Our target was 5-carboxymethyl-2-hydroxymuconate isomerase, from Pseudomonadota.

Target sequence: MPHLVVEYSRSVENTYDVKVIMDVVFEAGVSSGIMKAEDIKVRALAYDHYRLGGGLTSFLHLGAYLLTGRTPEQKEHFSTLMRSRLADHFPEIESISIDVRDMDPVAYKKRLLSDE

Starting minibinder sequence: GEEGRRELTIDQREDAAARFLTEQRRARLPRLSPEEAADAMTKMIEFHFLFLRAIRGMPSATEDEIRRLFDRDFAAYAREHGIR

Structure prediction before any mutation:
Amino acid sequence: MPHLVVEYSRSVENTYDVKVIMDVVFEAGVSSGIMKAEDIKVRALAYDHYRLGGGLTSFLHLGAYLLTGRTPEQKEHFSTLMRSRLADHFPEIESISIDVRDMDPVAYKKRLLSDE
Amino acid sequence: GEEGRRELTIDQREDAAARFLTEQRRARLPRLSPEEAADAMTKMIEFHFLFLRAIRGMPSATEDEIRRLFDRDFAAYAREHGIR
């Protein structure tokens, strides 16, 4: 169950709508071919307080939390595609980063109300 | 680089490759059965991994050079690995 967690500097909202950002993240996740639309959960959190090195004034970071079983090739494909899509749609965001982490296959638990 | 030449950064080379791969995915996968599309996607992911290494190793590149290399290498890979 992919959790796609966007964290960004509030300054991004001066130019871009966070709902559009989340849509791009969702669509890129599906387009990557390593996750199904019905399994994706996207969310975003703005930071009002931050400090960036290198004279940068804006950032967007995507944390992608996946179940185990994807190869290193699949993960790099996903992260490179995602960064490309985000950079193409949001060119004024100065720092874009993607990290991919496997969730614990034993400890991760999910419940959908509809499965009852 | 050369006057008038638009050399890409490494990240820009990767961005271009991702766009070209997306074009191939959009052109090919909708015409395939679910099983064939999954097989093609697996092979495209393997190609993407190899191609990223090739373009990262170039001493310099324009978008046109990345496009030409992508078209050549993807066509060869698709023939060799049976990507429809």

Every structure and outcome that follows was computed from predicted models of the binding interface rather than measured.

## Design 1: R53P

The binder was first modified through R53P, and its predicted affinity for the target fell sharply. R53, on the binder's second helix, had formed a salt bridge with the target's E76, and with proline there, no reliable bound arrangement emerged. Proline removes the charge and also lacks the backbone hydrogen that a helix relies on, so either effect could have mattered. The starting design remained the running best.

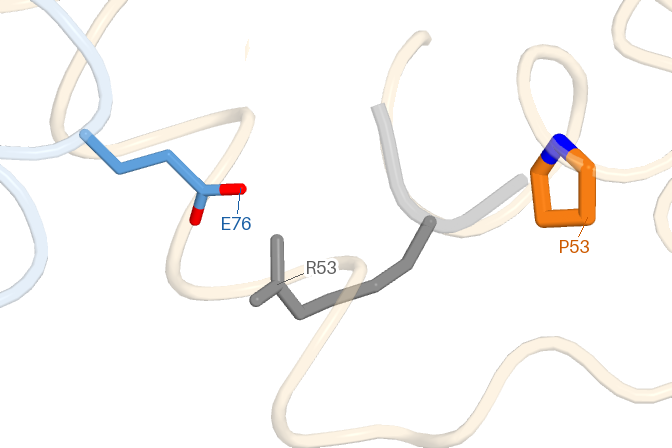
R53P is laid onto the earlier design's pose near target E76, with the old side chain in gray, the new one in orange and the target in blue. Here and below, any dashes link polar atoms that lie close in one sampled model; a bond that most other predictions lack is treated as absent in the text.

## Design 2: M41L

Against the target, the M41L form was predicted to perform on a par with the running best. Methionine, on the second helix, had rested against the target's H77, whereas leucine lay against G33 in a target loop. One hydrophobic side chain apparently served about as well as the other, and M41 stayed.

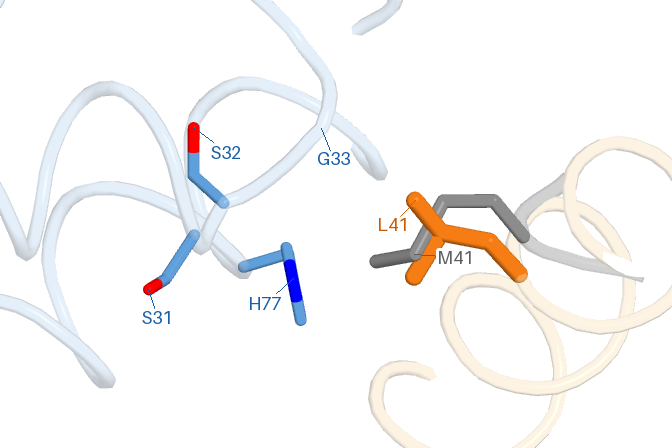
M41L is shown with target S31, S32, G33 and H77.

## Design 3: R56E

For the R56E variant, predicted affinity fell far below that of the running best. Farther along the second helix, R56 had also paired with the target's E76, and after the mutation the binder could not be placed with confidence. Think about what that reversal meant: a negative side chain now stood where a positive one had faced a carboxylate, probably turning attraction into repulsion. R56 was kept.

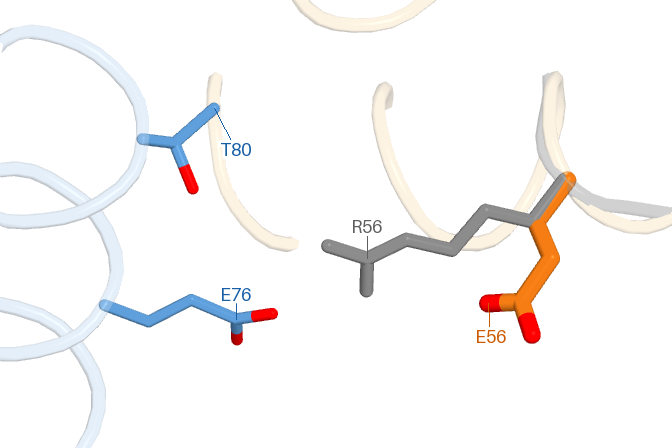
R56E is overlaid on the earlier design's pose beside target E76 and T80.

## Design 4: F49V

Next came F49V, and binding to the target rose, according to the model. Phenylalanine at this second-helix position had packed against the target's E73, and valine did the same, so the contacts alone did not explain the gain. Perhaps a compact side chain fitted beside the glutamate more easily than a large aromatic ring. This design became the running best, and V49 was carried forward.

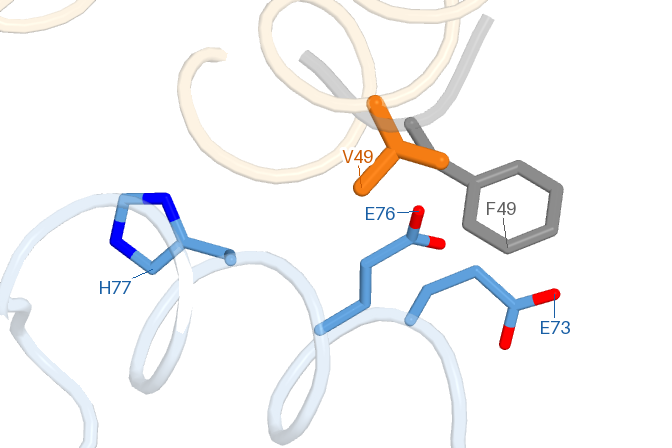
F49V is shown with target E73, E76 and H77.

## Design 5: L52D

Computationally, the binder carrying L52D bound far less favorably than the running best. One helical turn beyond V49, the binder's L52 had sat against the target's T80, while the aspartate variant had no dependable pose. Burying a carboxylate costs it its surrounding water, and that cost, along with the loss of leucine's nonpolar surface, offered a likely reason. Leucine stayed.

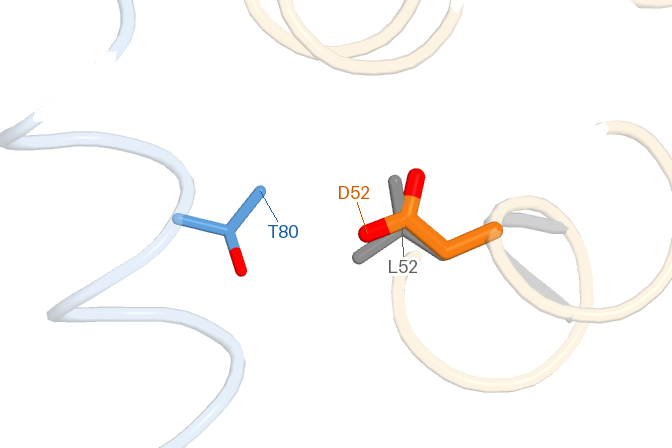
L52D is placed on the earlier design's pose next to target T80.

## Design 6: H48L

The binder was then altered through H48L, and its predicted affinity dropped steeply. H48, on the second helix, had done two jobs: it hydrogen-bonded to the target's H77, and it nestled against both that residue and T80. With leucine, the binding geometry became uncertain. A leucine side chain can pack but cannot hydrogen-bond, which suggested that hydrophobic contact alone was not enough here. The mutation was set aside.

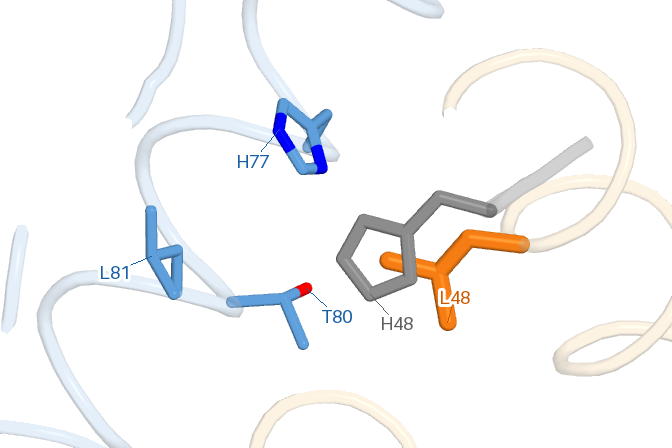
H48L is shown with target H77, T80 and L81.

## Design 7: H48R

Against the target, the H48R form performed far worse than the running best in the prediction. Histidine's contacts with the target's H77 and T80 gave way to a complex too uncertain to interpret. Notice that arginine can donate hydrogen bonds, so polarity by itself did not seem sufficient either. Its long, charged side chain may have been unable to reproduce the geometry of a compact ring, and H48 was retained.

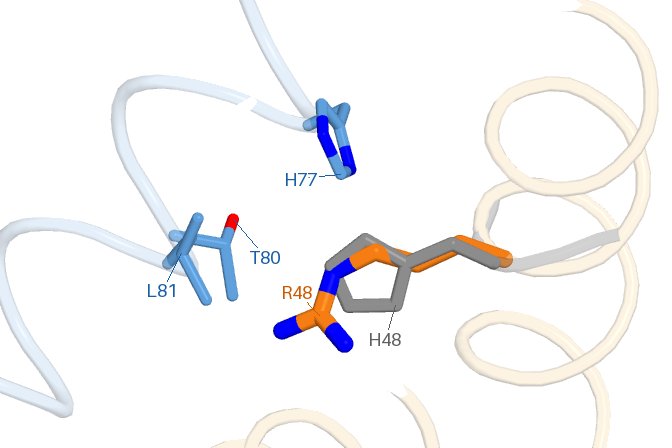
H48R is superimposed on the earlier design's pose with target H77, T80 and L81.

## Design 8: H48F

For the H48F variant, computed affinity fell a long way relative to the running best. Phenylalanine offered a flat ring, but no nitrogen to bond with the target's H77, and it produced no convincing placement. Taken together, the three replacements suggested that this site needed histidine's particular combination of size, shape and hydrogen bonding. Histidine stayed in the binder.

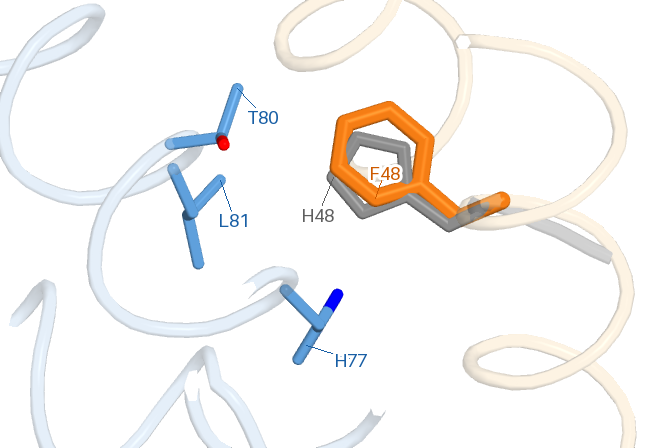
H48F is laid onto the earlier design's pose alongside target H77, T80 and L81.

## Design 9: E14H

When E14H was tried, modelled binding dropped heavily. This took us to the binder's first helix, where E14 had joined D11 and D15 in forming salt bridges with the target's R83. The histidine variant could not be positioned reliably. Histidine is mostly uncharged at neutral pH, so it was probably a poor partner for that arginine, even with the other two acids still present. E14 was kept.

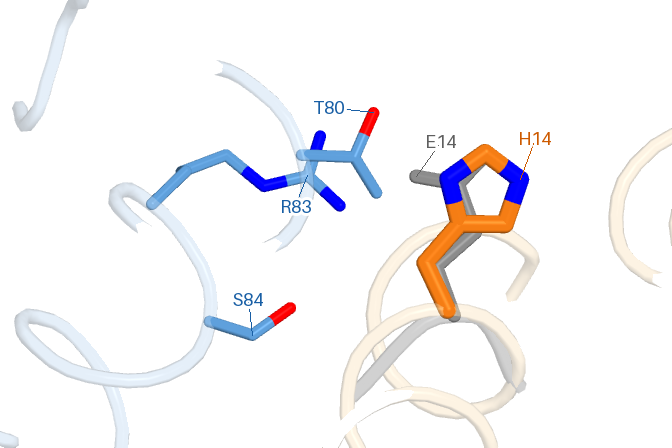
E14H is overlaid on the earlier design's pose with target T80, R83 and S84.

## Design 10: D11L

Computationally, the binder carrying D11L bound comparably to the running best. D11, on the first helix, had both packed against the target's R83 and paired with its charge, whereas leucine only grazed it. Elsewhere, the binder's D15 and R19 lost their salt bridges to target R83 and D88, respectively, and its A18 lost contact with target L81.

Those losses did not explain a level outcome, but position 11 appeared more forgiving than position 14, at least for the mutations tried. With no clear gain, D11 remained.

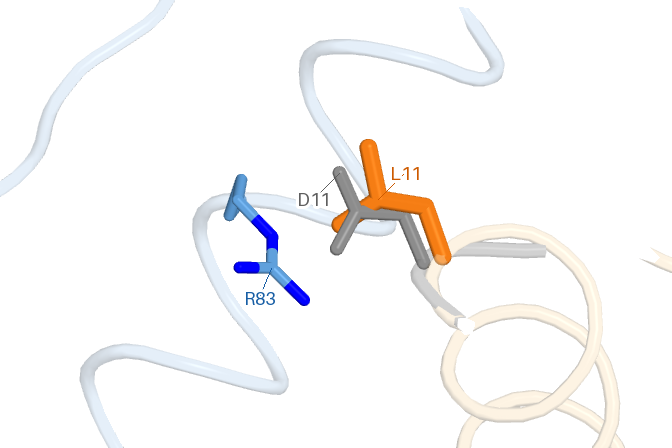
D11L is shown beside target R83.

## Design 11: R25A

With the binder modified through R25A, its predicted affinity for the target fell. R25, toward the far end of the first helix, had leaned on the target's S31 and hydrogen-bonded to its backbone. Alanine made no consistent contact with the target. Its methyl group has neither the reach nor a hydrogen-bond donor, which plausibly accounted for the decline. The running best was unchanged.

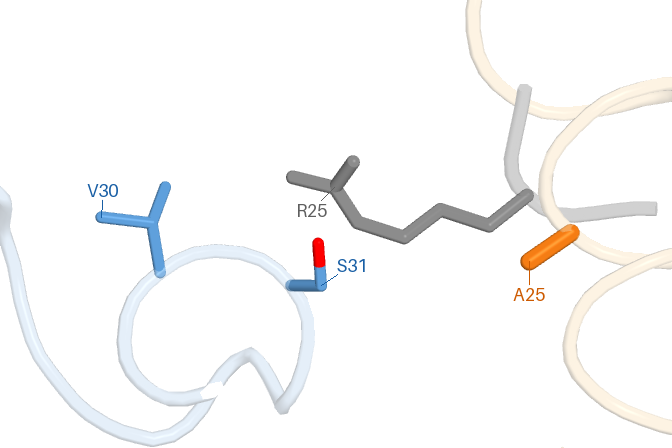
R25A is shown with target V30 and S31.

## Design 12: T22E

Against the target, the T22E form was predicted to perform much worse than the running best. T22, on the first helix, had hydrogen-bonded to the target's R85. You might have expected glutamate to turn that into a salt bridge, yet no trustworthy complex emerged. One possibility was that the longer side chain did not fit where a small polar one had, whatever its charge. Threonine stayed.

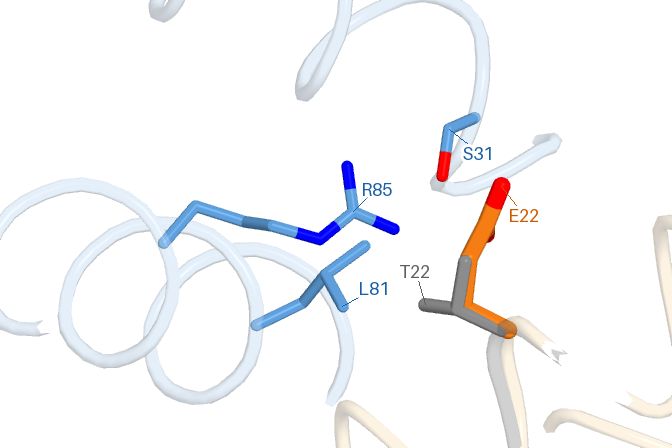
T22E is placed on the earlier design's pose near target S31, L81 and R85.

## Design 13: L21W

For the L21W variant, predicted affinity rose above that of the running best. Leucine at this first-helix position had only brushed the target's H77, but tryptophan packed against both H77 and L81. Its broad indole ring probably covered surface that leucine had left unused, and it suited both a histidine ring and an aliphatic side chain as neighbors. W21 joined V49 in the new running best.

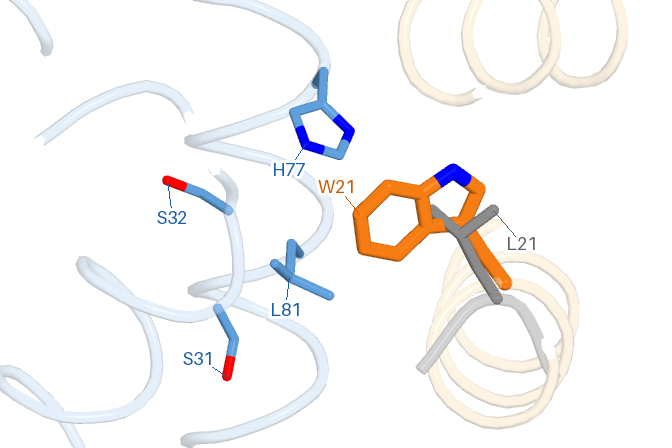
L21W is shown with target S31, S32, H77 and L81.

## Design 14: R56L

R56L was tried next, and binding dropped sharply in the model. Leucine could not replace the salt bridge from the binder's second helix to the target's E76, and the variant had no well-defined pose. Recall that R56E had reversed the charge, whereas this mutation simply removed it. Since both fared badly, losing the arginine's pairing was the likelier common cause. R56 was kept again.

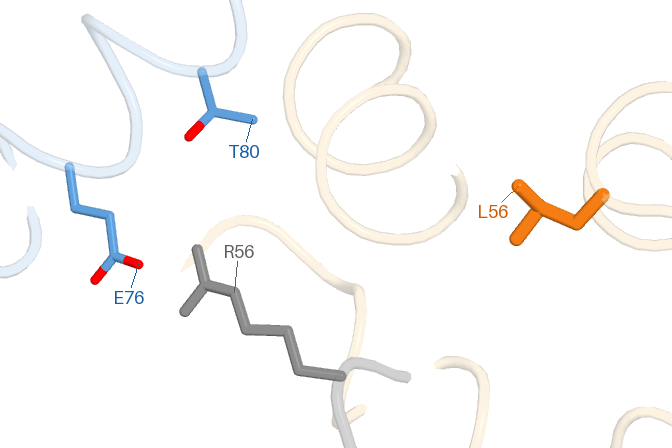
R56L is superimposed on the earlier design's pose beside target E76 and T80.

## Design 15: R25Q

Computationally, the binder carrying R25Q bound more favorably than the running best. Glutamine preserved the hydrogen bond from the first helix to the backbone of target S31, although it gave up arginine's packing there. Elsewhere, the binder's R19 gained packing against target D88, and its R53 lost the salt bridge to target E76.

Set beside R25A, this suggested that the hydrogen bond mattered more than the charge. A neutral donor may also have sat more comfortably near the target's positive R85. Q25 was carried forward with W21 and V49.

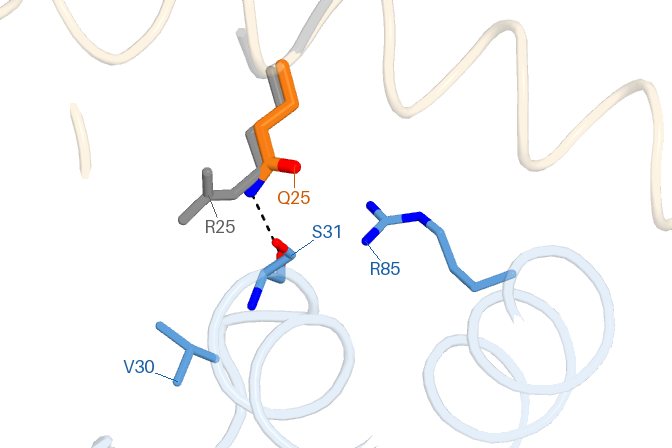
R25Q is shown with target V30, S31 and R85.

## Design 16: Q25Y

The binder was next changed through Q25Y, and its computed affinity fell. Tyrosine lay against the target's S31 but did not make glutamine's hydrogen bond to the backbone. Its hydroxyl can donate such a bond, but the rigid ring presumably held it in an unsuitable place. Both mutations that lost this bond, to alanine and to tyrosine, thus did worse than the designs they came from. Q25 stayed.

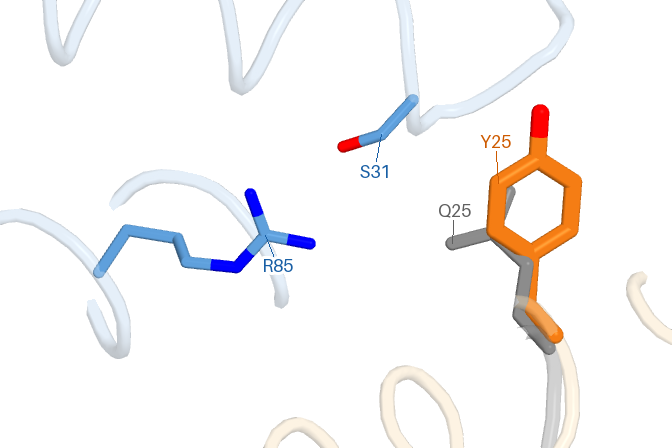
Q25Y is shown with target S31 and R85.

## Design 17: V49K

Against the target, the V49K form was predicted to perform far worse than the running best. Lysine packed against the target's E73, as valine had, but formed no salt bridge with it. Meanwhile R53, one turn along the binder's second helix, lost the salt bridge it had by then formed with E73. The long, positive lysine may have disturbed that pairing. As with phenylalanine, a larger side chain seemed less suitable here, and V49 was retained.

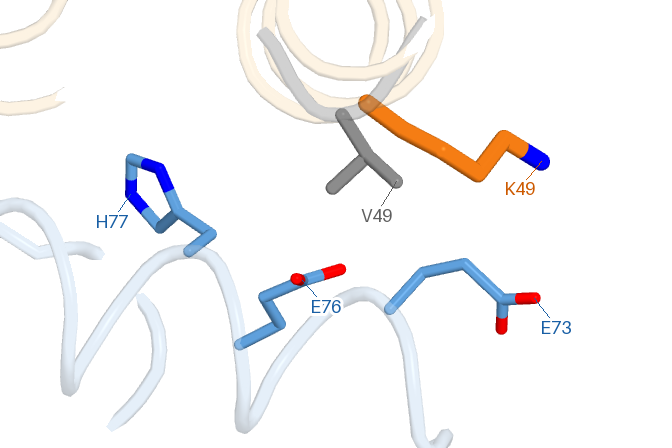
V49K is shown with target E73, E76 and H77.

## The resulting binder

The best of the series was design 15, carrying L21W, R25Q and F49V. Its predicted binding was far better than that of the start, and its interface was modelled with confidence.

Final sequence: GEEGRRELTIDQREDAAARFWTEQQRARLPRLSPEEAADAMTKMIEFHVLFLRAIRGMPSATEDEIRRLFDRDFAAYAREHGIR

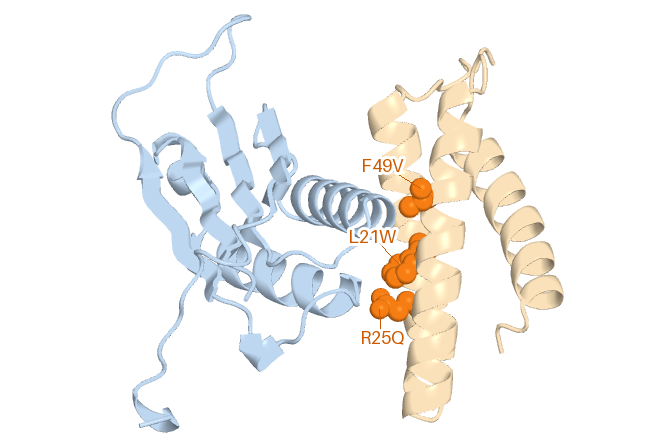
The whole final complex is shown with the target in pale blue, the binder in pale orange and the side chains that differ from the start as orange spheres.

## What this target wanted

So what did the predictions favor? At the center, they favored close packing over the target's H77, T80 and L81. The binder supplied a large aromatic at W21, a hydrogen-bonding histidine at H48 and a nonpolar side chain at L52, supported by A18 and I45, which were never varied. Beside the target's E73, compact V49 did best of the residues tried.

Around that center, they favored complementary charges and well-placed hydrogen bonds. The binder's acidic E14, with D11 and D15, engaged target R83, while its R56, R53 and R19 paired with target E76, E73 and D88, respectively. Small, polar T22 on the binder suited target R85, and the neutral donor Q25 suited the backbone of target S31. Binder positions 11 and 41 each tolerated leucine.

The predictions argued against replacing the binder's H48, removing the charge at 14 or 56, putting proline in the helix at 53, placing an acid at 52, or giving up the hydrogen bond at 25. They also argued against adding a charge merely because its opposite lay nearby, as with glutamate at 22 and lysine at 49, where a smaller, neutral side chain was favored each time.